# Mutating a minibinder against a Streptomyces regulator

The target is a winged helix-turn-helix transcriptional regulator from Streptomyces.

Target sequence: MHVDGGLAVLRDHRVDVHEISELKRGVDGISQRMLTVTLRDLERDGILTRTVRSVMPAHVSYELTSMGRALRVATAPLLEWSIAHLSHIGAARAAYDARSAAPPV

Starting minibinder: SKEEIKEQIRKLRRLLKTLNREIDYLKRQIAKVEEEGESEESEEKLEELRRKLDNALIEWVIAVFMIVKLYLKLQQ

All structures here are computer models, and the effects on binding are predicted from them, not measured.

## Helix 1 and the polar positions of helix 2

The first candidate carries L16V, in binder helix 1. Predicted binding is about the same, so the starting design remains the reference. The leucine only grazes target L79, which suggests there is little to lose by shortening it, though the valine cannot be placed reliably.

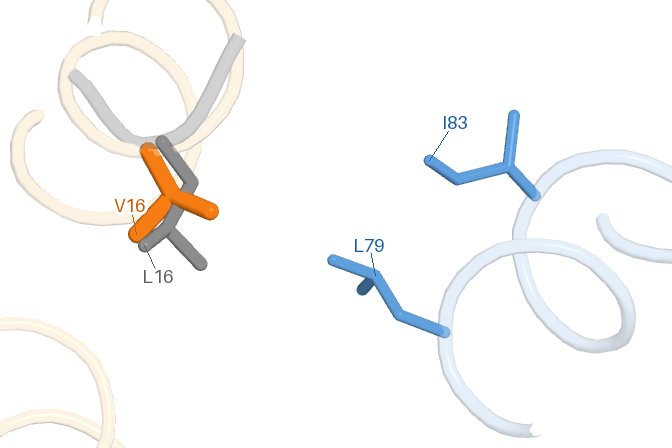
L16V near target L79 and I83, with the old side chain in gray, the new one in orange and target residues in blue. Only one of the repeated predictions is pictured each time, with dashes for its possible hydrogen bonds; the text counts only contacts that most of the models share.

With I23V/D54Q/L70V, predicted binding is weaker. In the reference, binder I23 in helix 1 rests against target R72, while in helix 2, D54 forms a salt bridge with target R69 and L70 touches target M34. The candidate has no trustworthy pose. Smaller hydrophobic side chains and a lost charge could each contribute.

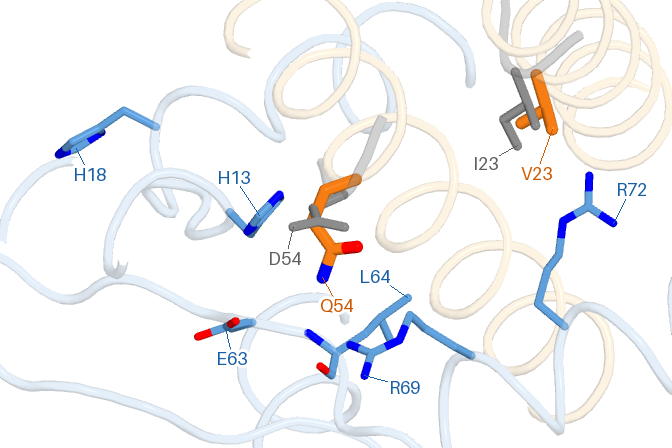
D54Q and I23V, with target H13, H18, R69 and R72.

K69R, late in helix 2, leaves predicted binding essentially unchanged and is not kept. Like lysine, arginine pairs with target D41 and lies against target M34, although it gives up the contact with target T38. Either positive side chain appears to suit this acidic partner.

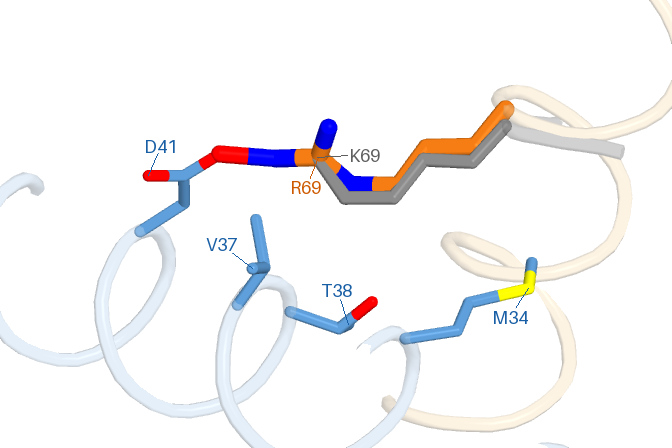
K69R beside target M34, V37, T38 and D41.

N55K, in helix 2, makes predicted binding much stronger. The asparagine lies against target H18, whereas the lysine runs along target V15 and E19 and forms a salt bridge with target E22. The likely advantage is a long side chain that offers packing surface and brings a positive charge to an acidic patch. Binder D54 also gains a hydrogen bond to target H13. This candidate becomes the reference.

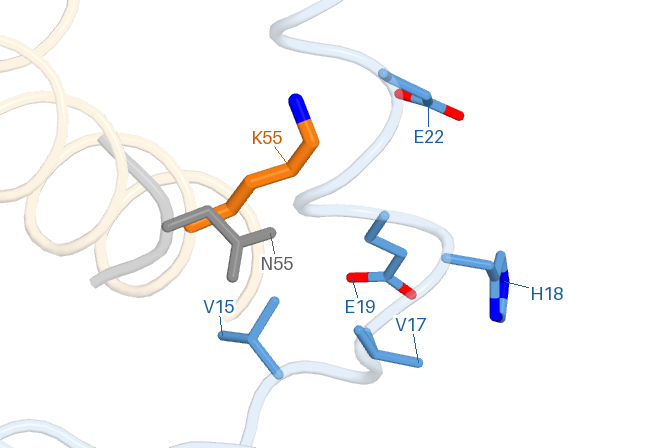
N55K with target V15, H18, E19 and E22.

## The middle of helix 2

The next candidate is I58F/E59P, and its predicted binding is much weaker. Binder I58 sits among target V15, I20, Y62 and L64, and binder E59 leans on target L23. No reliable pose emerges for the candidate. Phenylalanine may crowd the hydrophobic site, and proline, which lacks a backbone amide hydrogen, may disrupt the helix.

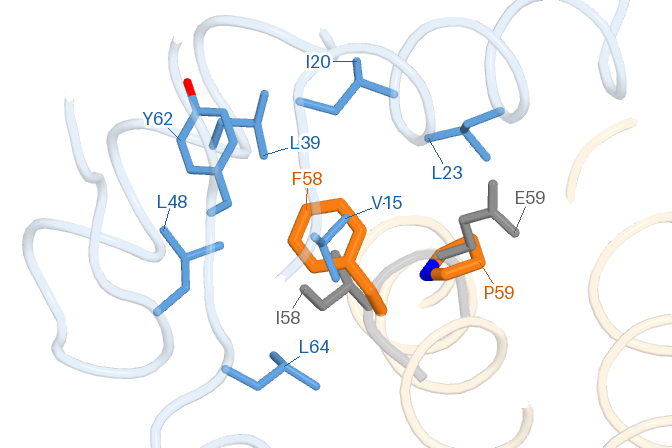
I58F and E59P among target V15, I20, L23, Y62 and L64.

K11R/I58A/E59V also weakens predicted binding sharply. Binder K11, in helix 1, touches target V27 and pairs with target D28, and arginine preserves its charge. Alanine, however, removes most of the side chain that meets target I20 and L64, while valine is shorter than glutamate and less suited to a helix. The helix 2 mutations seem the likelier cause, but the model is too uncertain to show new contacts.

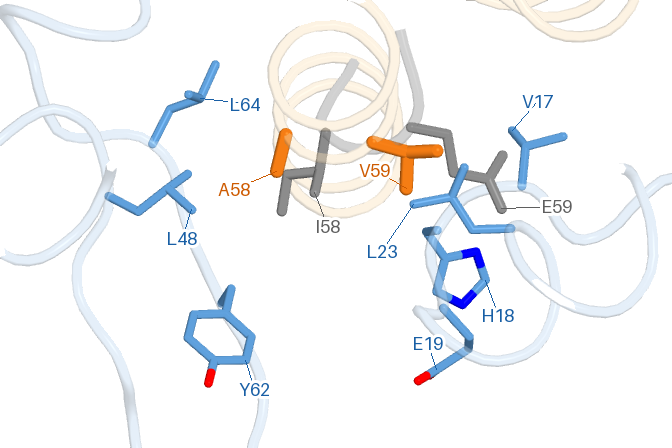
I58A and E59V, with target H18, E19, L23, Y62 and L64.

For I23D/I58H, predicted binding is far weaker than for the reference. Both mutations replace isoleucine with something more polar, one beside target R72 and the other in the hydrophobic site around target I20 and L64. Neither can be positioned with confidence. Every candidate that replaces binder I58 fares poorly, which hints at its importance, although it is never mutated alone.

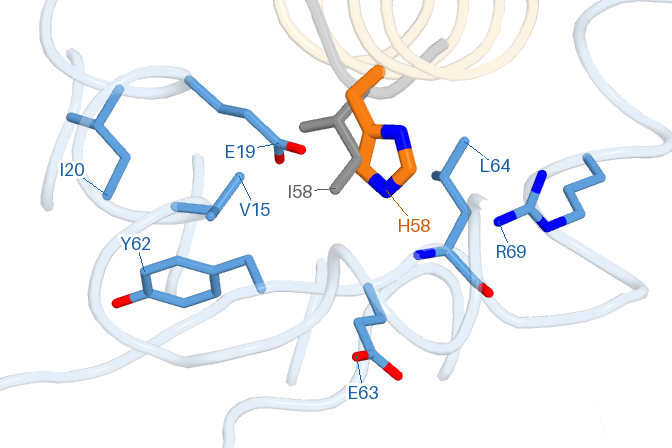
I58H amid target V15, I20, Y62 and L64.

Combining E59H/V61R/K69S gives much weaker predicted binding, so the N55K design stays the reference. There, binder E59 meets target L23, V61 nestles against target L42 and L64, and K69 pairs with target D41. Arginine would put a bulky charged group beside those leucines, and serine cannot keep the salt bridge. Without a dependable pose, both explanations remain tentative.

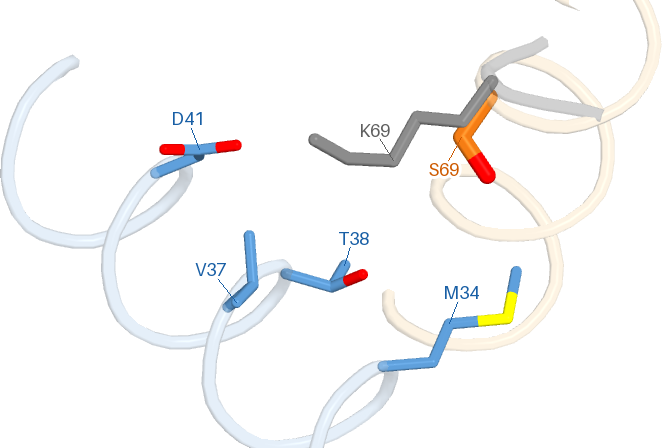
K69S, laid onto the earlier design's pose, with target M34, V37, T38 and D41.

## Around the hydrophobic center

L15Y/R50F/V64F strengthens predicted binding and becomes the reference. In helix 1, Y15 keeps the leucine's contacts with target L23 and V27 and adds target G26, where the absence of a side chain may leave room for a ring. In helix 2, F64 meets target T75, whereas the valine meets target L79. Neither residue at binder position 50 holds a consistent target contact in this comparison. Broader aromatic packing is a plausible reason for the gain, but no single mutation can take the credit.

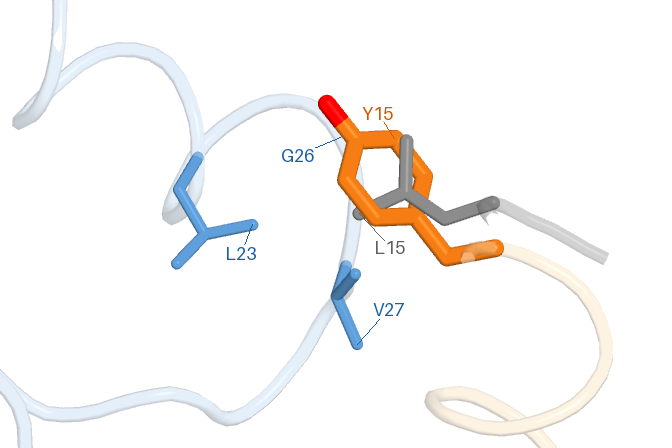
L15Y beside target L23, G26 and V27.

With R51H/L57E, both in helix 2, predicted binding is stronger again. Binder position 51 trades a salt bridge with target E19 for a hydrogen bond to it, along with packing against target V15 and E19. Binder E57 lies along target R72 as the leucine does, and adds a salt bridge to it. Glutamate thus seems to match both the arginine's carbon chain and its charged tip, though either mutation may be responsible. Both are carried into the new reference.

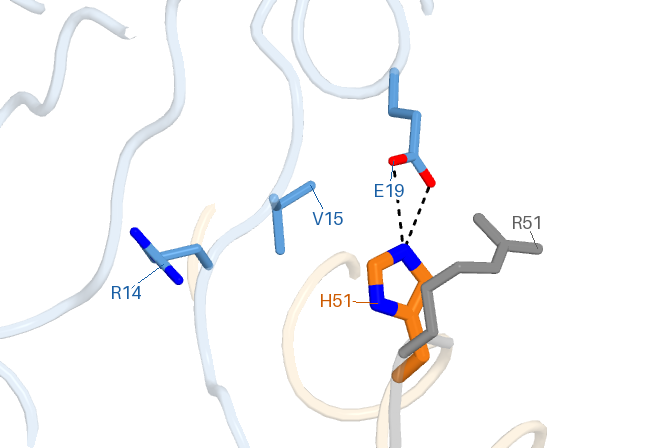
R51H with target R14, V15 and E19.

## Along the binding face of helix 2

I62V makes no appreciable difference to predicted binding, and the reference keeps isoleucine. That residue touches target L39, while the smaller valine touches target L23 and L42. This leucine-rich surface seems to accept either branched side chain by offering different partners.

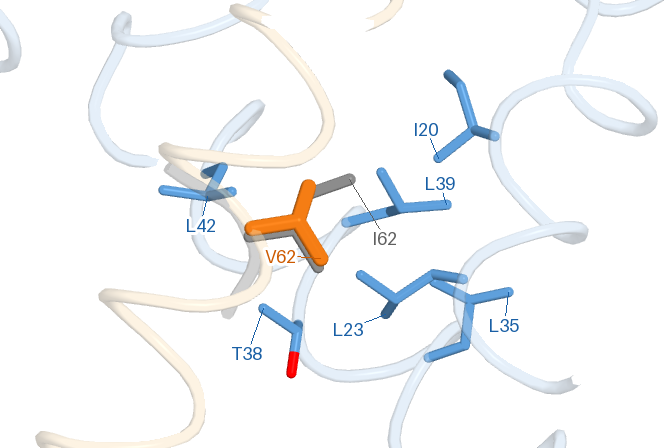
I62V among target L23, L35, L39 and L42.

Predicted binding for D54N/E57Q/I62L is weaker. In the reference, binder D54 has a salt bridge with target R11 and a hydrogen bond to target H13, but asparagine only brushes target H13 and V15. Binder Q57 still rests on target R72, without the salt bridge. Binder L62 reaches more widely than isoleucine, to target L23, L35, T38, L39 and L42. Neutralizing the acids probably costs more than any benefit from that extra packing.

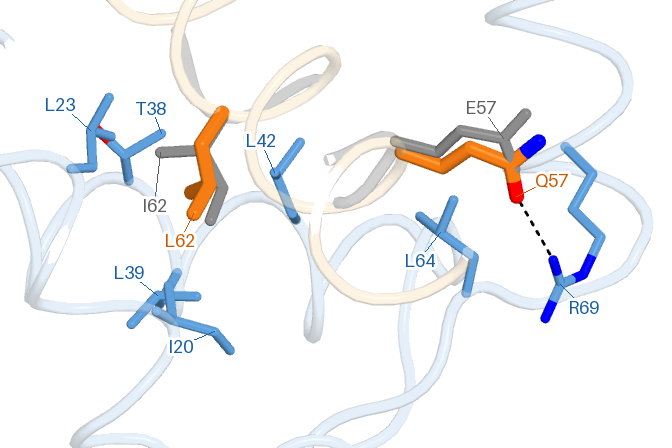
I62L and E57Q, with target L23, T38, L39, L42 and R69.

L12W/V61F/F64R produces much weaker predicted binding. In helix 1, W12 extends from target V27 to target L23 and I30. Binder F61 keeps the valine's partners and adds target I47, G68 and L71, while position 64 moves from target T75 to the hydrophobic target L79, now carrying a charge. The whole binder shifts, and helix 1 loses packing against target G26, D28 and G29. The larger rings may be displacing the binder even as they gain contacts, and the arginine may suit its surroundings poorly.

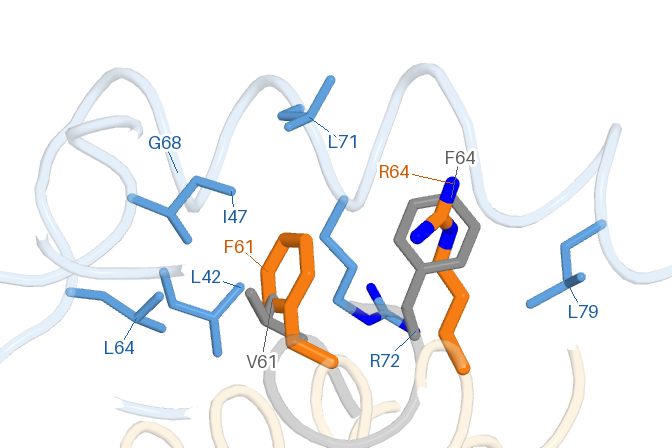
V61F and F64R, with target L42, I47, L64, L71, R72 and L79.

After W60Y, predicted binding is about level with the reference, which stands. The tryptophan spreads over target R72, T75, A76 and L79. Tyrosine keeps the packing against target R72 and forms a hydrogen bond to target T75, while binder N20 gains one to target R72. These polar contacts may make up for the smaller ring.

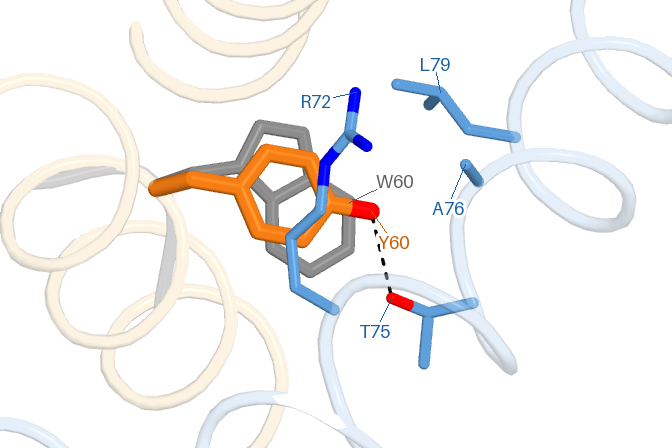
W60Y alongside target R72, T75, A76 and L79.

F65Y likewise leaves predicted binding much as it is, and is not adopted. Phenylalanine sits against target L42, I47 and L71. Tyrosine keeps target L42 and I47, loses L71, and reaches target D41 and D45, hydrogen bonding to the latter. The new bond may merely repay the lost packing and the cost of taking a hydroxyl out of water.

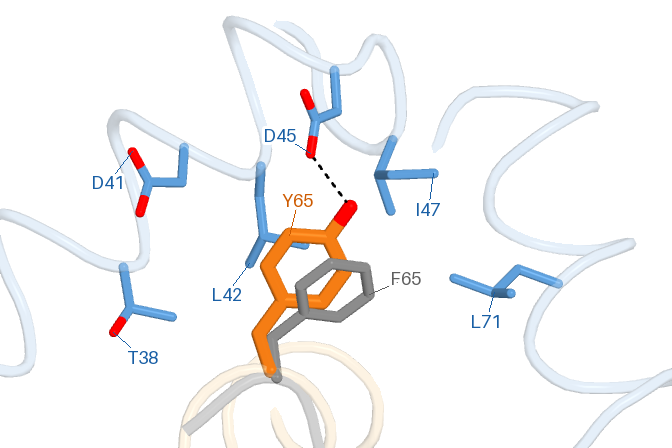
F65Y among target D41, L42, D45, I47 and L71.

With K55E/E59D, predicted binding is far weaker. Binder E55 still lies along target V15 and E19, but it loses the salt bridge to target E22 and brings a negative charge close to target E19. The shorter D59 hardly reaches target L23, on which the glutamate rests. Charge reversal is the likely main cause, consistent with the effect of N55K alone, although E59D may contribute.

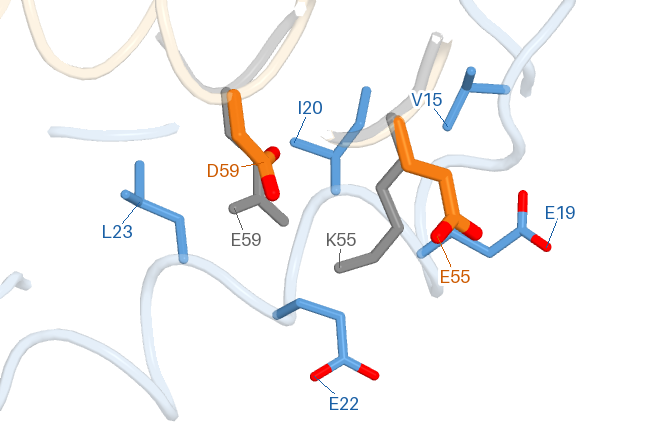
K55E and E59D, with target V15, E19, I20, E22 and L23.

## The interface as a whole

The best design carries L15Y/R50F/R51H/N55K/L57E/V64F. Its predicted binding is much stronger than that of the starting design, and its interface is modelled with confidence.

Final sequence: SKEEIKEQIRKLRRYLKTLNREIDYLKRQIAKVEEEGESEESEEKLEELFHKLDKAEIEWVIAFFMIVKLYLKLQQ

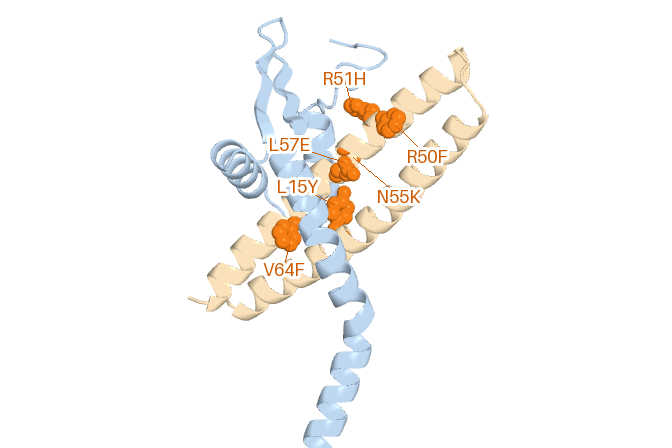
The final complex, with the target in pale blue, the binder in pale orange and side chains that differ from the start as orange spheres.

The predictions favor a hydrophobic face on helix 2, bordered by charges that complement the target. The clearest single preference is lysine at binder position 55, facing target E19 and E22. Support for acids at positions 54 and 57, opposite target R11 and R72, comes from combined mutations, as does support for binder Y15, H51 and F64. Binder F50 touches target R11 in the final model, but its own contribution is unknown. Position 69 pairs with target D41 as either lysine or arginine.

In the center, the models favor moderately sized, branched hydrophobic side chains on the binder: I58, V61, and isoleucine or valine at 62. Aromatic residues fit at 60 and 65, where tyrosine is tolerated without a predicted gain. Judging from combined mutations, the predictions argue against an acid at 55, neutralizing 54 and 57, replacing I58, proline at 59, and bulky or charged residues at 61, even when a larger side chain touches more of the target.